Editing a minibinder against a SiaC family protein

The target is a SiaC family regulatory phosphoprotein domain-containing protein from Thermodesulfobacteriota.

Target sequence: MNHLILDATKSTPSVHFDAATGVLELKGKSYPENAARYYEPILQWVNECLNECEDKGIVLNLEMIYLNSSSSKAFLNLFDMLDRFAKKGRKVVINWRYLEDNDTALECGEEFMEDLEAVTFNLVKIENE

Starting minibinder: GVTHEDFLRVLLGDGDEDLLRLAKKLKKEGGFEEKKESFSDYLDELEEDEDNEEFSKAEIERLKRYFRFYARRLRRLIAR

A model of the two together, with the target as the first chain:
């Protein structure tokens, strides 16, 4: 299957999903007018990747500066999908990267972490500058 | 006061405005844990109701997933 590469916009993150390696990246801000519509093809891509690449681990790297409420819901759906596959034995790692002075991003990552059972969820502090 | 519809608006809505409004109402009224428990019971009743045509099973699963997350976030917002 093809990689998924989307450039960042003012209101949406950059997306770089590598089907060959299973390394998936989202970076930036997310407050699209219709988050469900924006994230639908992204979630569909991940579902297809999980089903076609059964012998491959998944590493999801997230460096979100800001998420609005509807984007957080899309992430909850993505994480539930990943956790379901991890419960079936797929190796899934989520790296939630947050800037050291971004307390909101840290709190958001902590909130996401609490719902997950089988995925490995890492809170990764990164330095400003 | 705070109703089940207030929680649904947060779970079904697209923006942060409803979340902040609900947190403000809950902070002023108190009783968050009782209201949270009441709404949790409401979702459980919908899930077990074979005659429920308002929400599919998949939609109820999504609402419960969102509710666990936003209940924690509301608790943090109220404590500030």
């Amino acid at each position: 299957m093809n990689h998924l590469i989307l450039d960042a916009t003012k209101s949406t993150p950059s997306v770089h999903f590598d089907a060959a390696t299973g390394v998936l990246e989202l970076k930036g801000k997310s407050y699209p007018e219709n988050a469900a519509r924006y994230y639908e093809p992204i979630l569909q891509w991940v579902n297809e990747c999980l089903n076609e690449c059964e012998d491959k681990g998944i590493v999801l790297n997230l460096e979100m500066i800001y998420l609005n409420s509807s984007s957080s819901k899309a992430f909850l759906n993505l994480f539930d999908m990943l956790d379901r596959f991890a419960k079936k034995g797929r190796k899934v790692v989520i790296n939630w990267r947050y800037l050291e002075d971004n307390d909101t991003a840290l709190e958001c990552g902590e909130e996401f972490m609490e719902d997950l059972e089988a995925v490995t969820f890492n809170l990764v502090k990164i330095e400003n500058e | 006061g705070v109703t089940h519809e207030d929680f649904l608006r947060v779970l079904l809505g697209d923006g942060d405005e409803d979340l902040l409004r609900l947190a403000k109402k809950l902070k002023k009224e108190g009783g968050f844990e009782e209201k949270k428990e009441s709404f949790s019971d409401y979702l459980d009743e919908l899930e077990e109701d074979e005659d429920n045509e308002e929400f599919s099973k998949a939609e109820i699963e999504r609402l419960k997933r969102y509710f666990r997350f936003y209940a924690r976030r509301l608790r943090r917002l109220i404590a500030r």

Every structure and binding effect described here is a computer prediction, not a measurement.

1. Leu8Met vs. the starting design: predicted to be stronger. Position 8 sits in the binder's first helix, and neither leucine nor methionine keeps up any contact with the target, so the contacts don't explain the gain. The edit is kept, and this design becomes the incumbent.

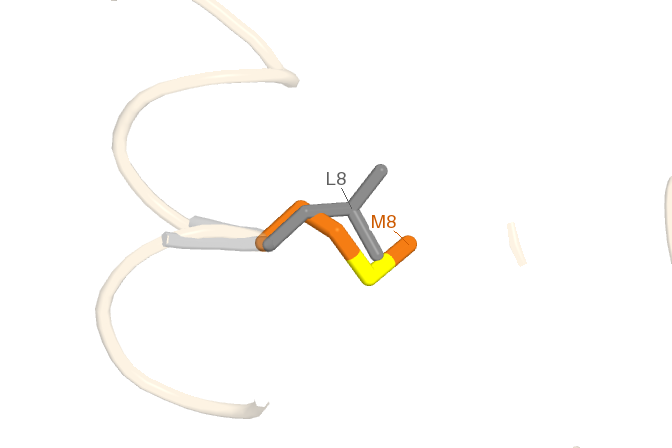
Leu8Met, with the old side chain in gray and the new one in orange; target residues, blue in these close-ups, are too distant to appear here. These views use one predicted model apiece and draw its polar contacts as dashes; a bond that most other predictions lack is treated as absent in the text.

2. Versus the incumbent, Arg73Thr is predicted to bind far worse. The arginine, in the binder's fourth helix, lies against target Glu111 and forms a salt bridge with it. Threonine is short and uncharged, and makes no lasting contact. A backbone hydrogen bond between binder Asp14 and target Ser70 also disappears. This spot appears to need a long, positive side chain, so Arg73 stays.

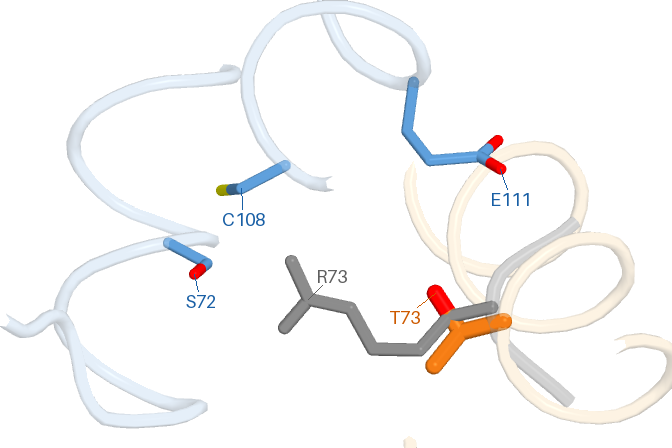
Arg73Thr beside target Ser72, Cys108 and Glu111.

3. Engineered into the incumbent, Arg76Tyr is expected to loosen binding sharply. Arg76, a turn further along the same helix, rests on target Glu107 and Glu111 and forms salt bridges with Glu110 and Glu111. Tyrosine touches and hydrogen-bonds to Glu107 alone, probably a poor trade for a positive charge among glutamates. The edit is dropped.

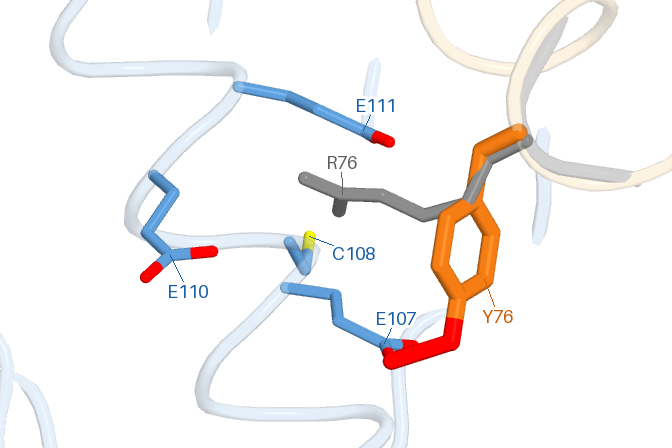
Arg76Tyr with target Glu107, Glu110 and Glu111.

4. Against the target, the Tyr70Phe variant is predicted to perform better than the incumbent. The tyrosine, also in the fourth helix, hydrogen-bonds to target Ser69 and leans on Lys73. Phenylalanine lacks the hydroxyl and simply nestles against both residues. Binder Asp16 picks up a hydrogen bond to the Ser69 side chain, while binder Asp14 loses its backbone-to-backbone bond with target Ser70. Plausibly the ring does the useful work, and aspartate is a better partner for the serine. The new incumbent carries Met8 and Phe70.

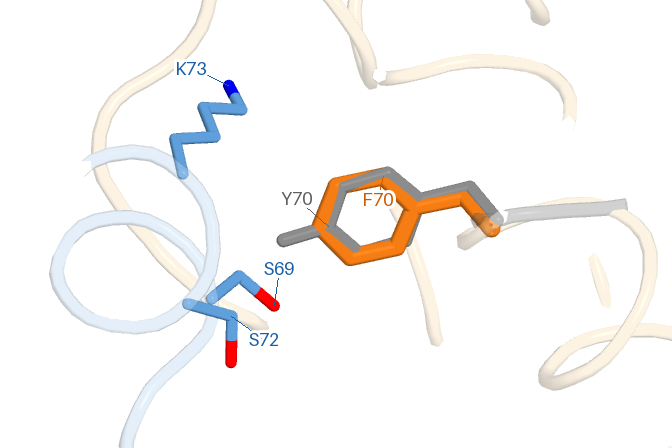
Tyr70Phe with target Ser69, Ser72 and Lys73.

5. Glu53Asp vs. the incumbent: computed to be about equivalent. The edit shortens an acidic side chain in a binder loop, and neither version engages the target. With nothing gained, Glu53 remains.

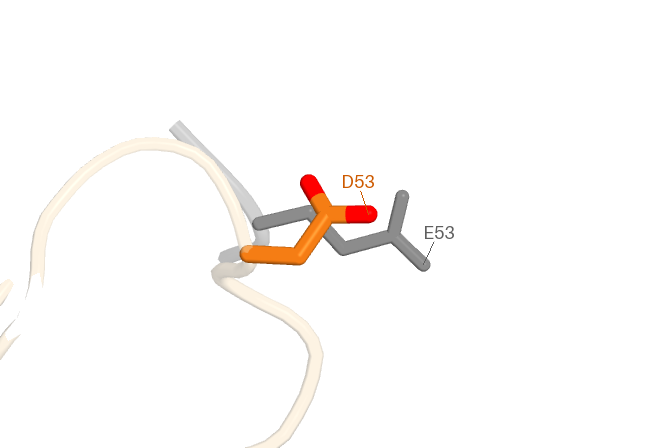
Glu53Asp, with no target residue near enough to draw.

6. Versus the incumbent, Glu33Asp is modelled to bind worse. Neither residue holds a contact with the target, so the interface offers no explanation. Position 33 is in the binder's third helix, however, and aspartate generally suits helices less well than glutamate, so the cost may lie in the binder's own fold. Glu33 stays.

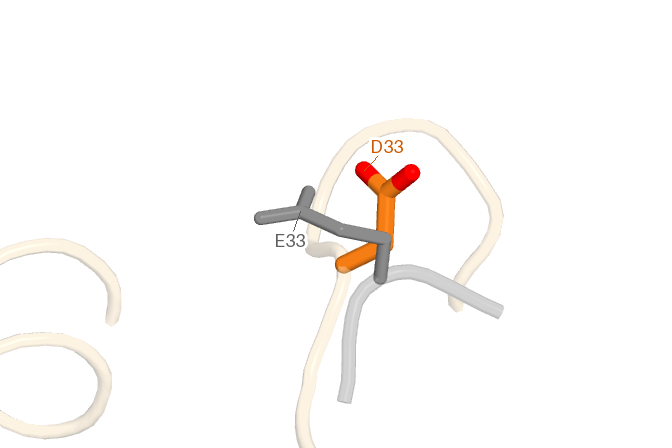
Glu33Asp, with no target residue in range.

7. Introduced into the incumbent, Tyr66Glu loosens predicted binding. Binder Tyr66, in the fourth helix, lies across target Lys73, Leu76 and Asn77 and hydrogen-bonds to the asparagine. Glutamate still touches Lys73 and Leu76 but loses Asn77 entirely. A negative charge near the lysine apparently cannot make up for the ring and its hydrogen bond, and the edit is set aside.

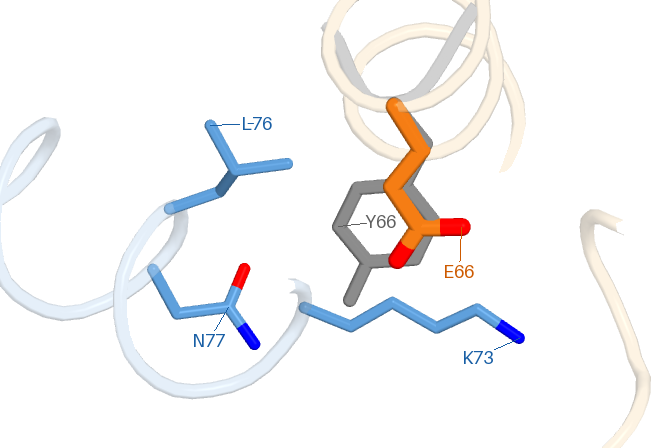
Tyr66Glu against target Lys73, Leu76 and Asn77.

8. The Leu11Asp variant performs far worse than the incumbent in the prediction. Leu11, in the binder's first helix, hydrogen-bonds to target Lys73 through its backbone. Aspartate has the same backbone atoms, but the variant cannot be placed reliably on the target, so its contacts are unknown. The greasy leucine may help hold this part of the binder in position, a job a small charged residue would do badly. Leu11 is retained.

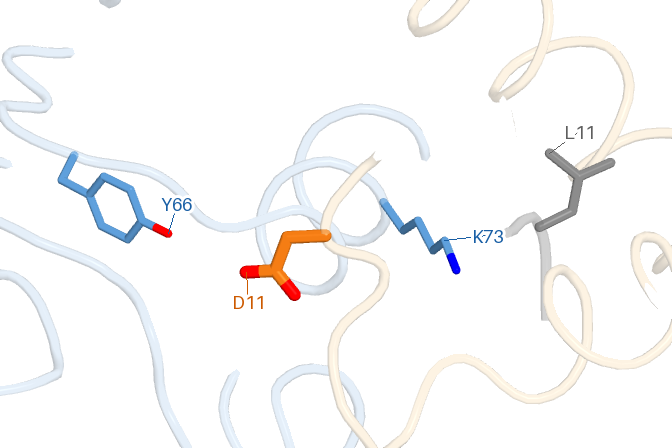
Leu11Asp, laid onto the earlier design's pose, near target Tyr66 and Lys73.

9. Tyr66Leu vs. the incumbent: predicted to be much weaker. Leucine keeps only the contact with target Lys73, giving up Leu76 and Asn77. Elsewhere, binder Arg73 gains a hydrogen bond to target Ser72 and binder Arg76 gains one to the Glu107 backbone, while binder Arg68 no longer presses against target Asp115. Hydrophobicity alone seems no substitute for tyrosine's reach and hydroxyl, and the incumbent stands.

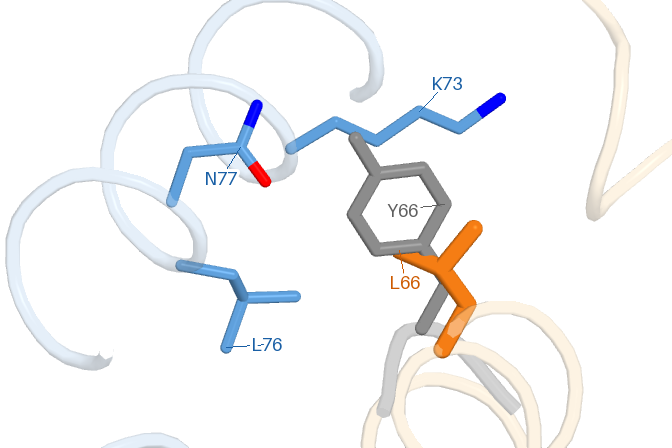
Tyr66Leu against target Lys73, Leu76 and Asn77.

10. Versus the incumbent, which now carries Phe70, Arg76Tyr is computed to bind far worse. The salt bridges to target Glu110 and Glu111 vanish, and the ring merely rests on Glu107. Binder Arg80 also loses its salt bridge to Glu107. The result matches design 3, so the penalty holds with either ring at position 70, and Arg76 stays.

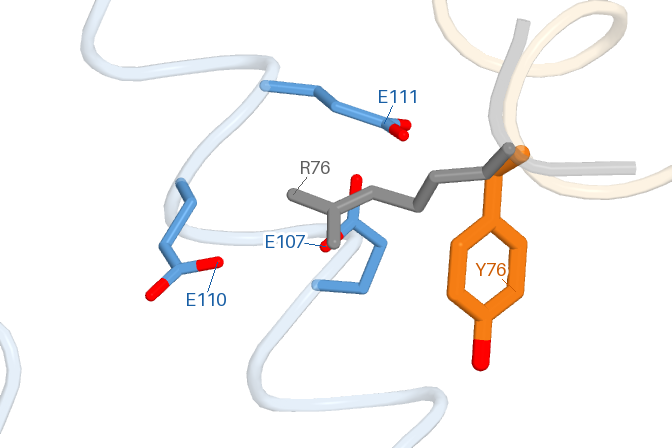
Arg76Tyr in the Phe70 background, with target Glu107, Glu110 and Glu111.

11. Built into the incumbent, Gly15Ser roughly preserves predicted binding. This glycine, in the loop after the binder's first helix, only grazes target Ser69, and serine finds no regular partner. Next door, binder Asp14 swaps its backbone hydrogen bond to target Ser70 for simple packing. The loop seems to tolerate the adjustment without benefiting, so the edit is not carried forward.

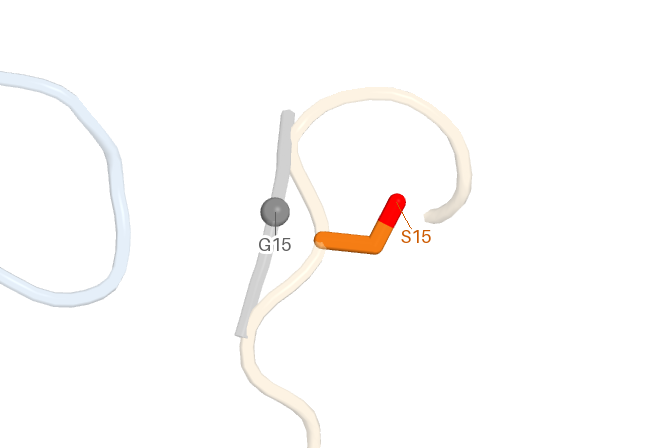
Gly15Ser, with no target residue close enough to show.

12. The Arg76Gln variant is expected to perform far worse than the incumbent. Glutamine touches target Glu107 and hydrogen-bonds to Glu111, but being neutral it cannot replace arginine's salt bridges. Binder Arg73 also stops lying against Glu111. Polarity without charge looks insufficient here, and the incumbent is unchanged.

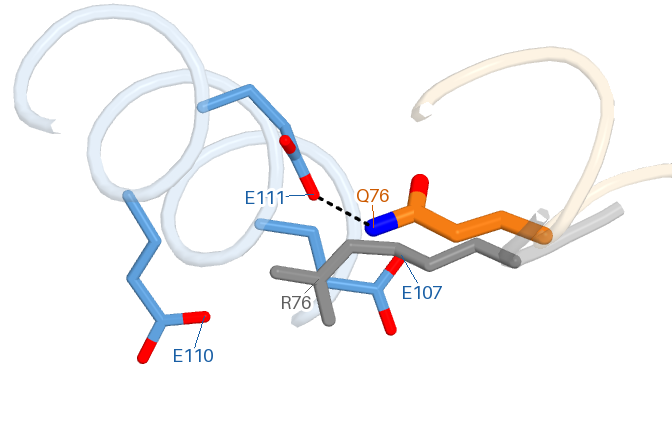
Arg76Gln facing target Glu107, Glu110 and Glu111.

13. Arg76Glu vs. the incumbent: much weaker in the model. Reversing the charge removes the salt bridges and puts a carboxylate close to target Glu107 and Glu111, so attraction presumably turns to repulsion. Binder Arg68 loses its packing against target Asp115 as well. The edit is discarded.

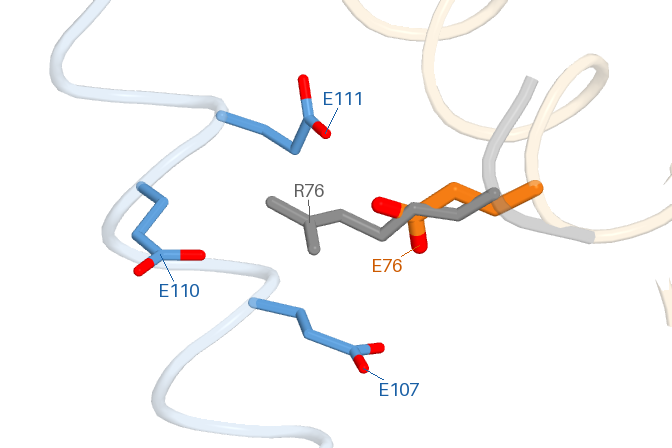
Arg76Glu facing target Glu107, Glu110 and Glu111.

14. Versus the incumbent, Tyr66Arg is predicted to bind far worse. Arginine reaches target Lys73 and Leu76, but misses Asn77 and brings its positive charge close to the lysine's. Glutamate, leucine and arginine all lose Asn77, which suggests that this contact matters. Charge repulsion may be why arginine costs more than glutamate. Binder Tyr66 stays.

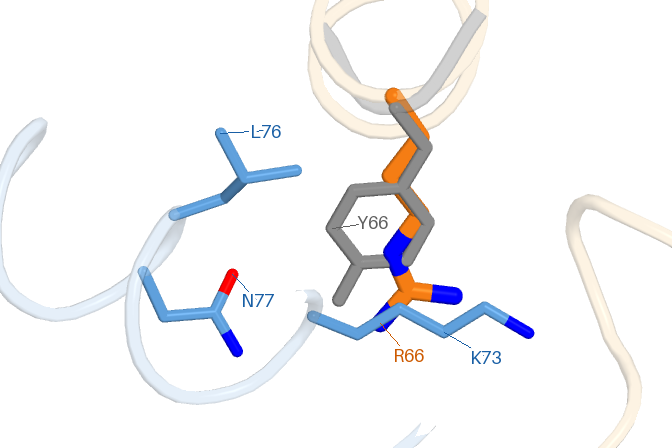
Arg76's helix-mate edit, Tyr66Arg, against target Lys73, Leu76 and Asn77.

15. Placed in the incumbent, Arg76Asn is expected to loosen binding. Asparagine touches target Glu107 and hydrogen-bonds to it and to Glu111, but the salt bridges are gone, as is the packing of binder Arg68 against target Asp115. The loss is milder than with tyrosine, glutamine or glutamate, perhaps because the amide bonds to Glu107 and Glu111 at once. It is still a loss, and Arg76 remains.

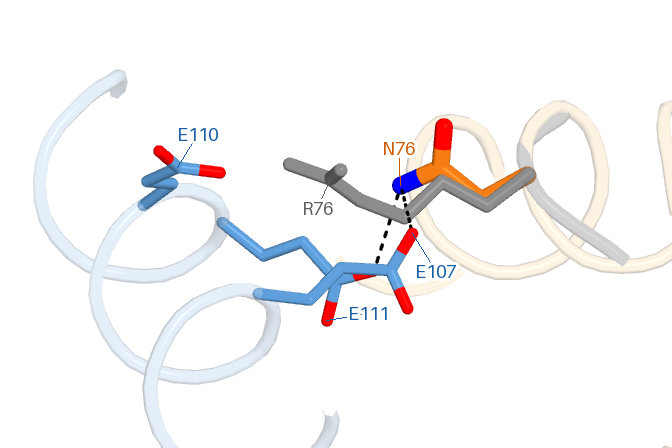
Arg76Asn facing target Glu107, Glu110 and Glu111.

16. Against the target, the Phe69Trp variant is modelled to perform far worse than the incumbent. Phe69, in the binder's fourth helix, sits among target Ser72, Leu76, Glu111 and Phe112. Tryptophan touches the same residues, but its neighbors suffer: binder Arg68 loses its packing against target Asp115, and binder Arg72 and Arg73 lose theirs against Glu111. The larger ring probably props the helix away from the surface. Phe69 is kept.

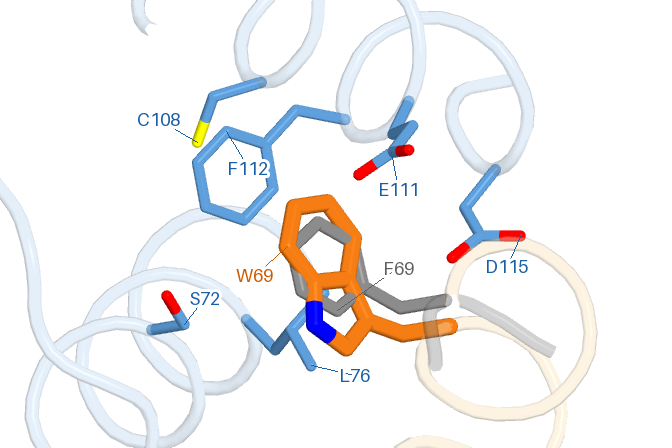
Phe69Trp among target Ser72, Leu76, Glu111, Phe112 and Asp115.

17. Arg76Leu vs. the incumbent: predicted to be much weaker. Leucine only brushes target Glu107 and Glu111, and can offer them neither charge nor hydrogen bonds. Binder Arg73 loses its grip on Glu111 too, salt bridge included. Binder Arg72 gains a salt bridge to that glutamate, which apparently does not compensate, and the edit is dropped.

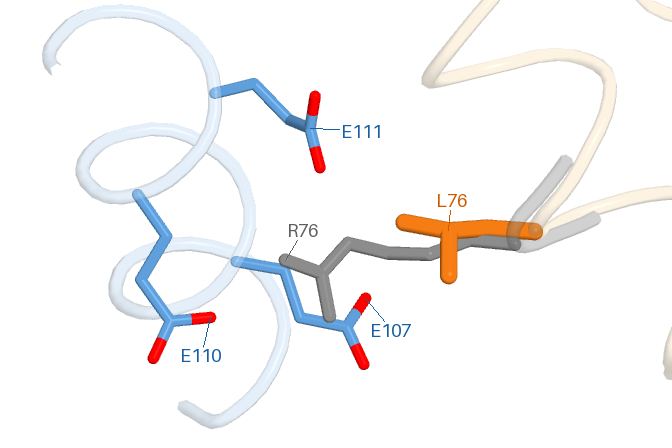
Arg76Leu facing target Glu107, Glu110 and Glu111.

The best design overall is design 4, which combines Leu8Met and Tyr70Phe. It is predicted to bind far better than the starting minibinder, and its interface is modelled with confidence.

Final sequence: GVTHEDFMRVLLGDGDEDLLRLAKKLKKEGGFEEKKESFSDYLDELEEDEDNEEFSKAEIERLKRYFRFFARRLRRLIAR

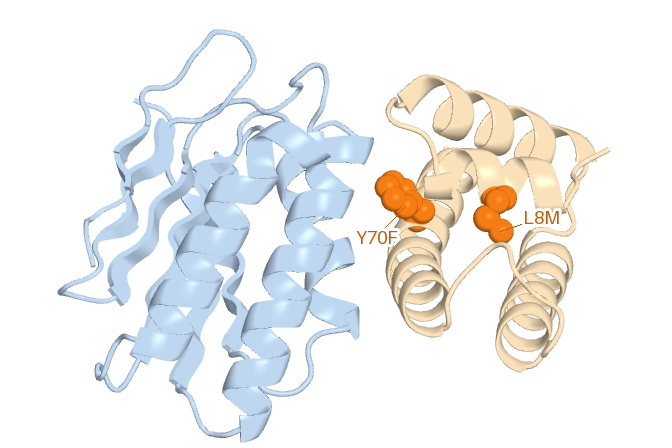
The final complex, with the target in pale blue, the binder in pale orange and the side chains that differ from the start as orange spheres.

The predictions favor a binder helix that meets the target's acidic stretch with arginines. Binder Arg76 pairs with target Glu110 and Glu111, and binder Arg73 with Glu111. Every replacement tried at these positions weakens predicted binding. Binder Arg68 and Arg72 pair with target Asp115, Arg80 with Glu107 and Arg65 with Asp80, though none of these is tested by an edit.

Alongside the charges, the models favor aromatic rings of the right size and polarity. On the binder, that means tyrosine at 66 to span target Lys73, Leu76 and Asn77, phenylalanine at 69 against target Leu76 and Phe112, and phenylalanine at 70 beside target Ser69 and Lys73. The binder's backbone at Val10, Leu11 and Gly13 also holds target Lys73, while binder Asp16 hydrogen-bonds to target Tyr66 and Ser69. Away from the interface, Met8 and Glu33 are preferred, for reasons the contacts don't reveal.

The changes to avoid in the binder, going by these predictions, are removing the positive charge at 73 or 76, giving up the tyrosine at 66, enlarging the ring at 69 and putting aspartate in place of Leu11.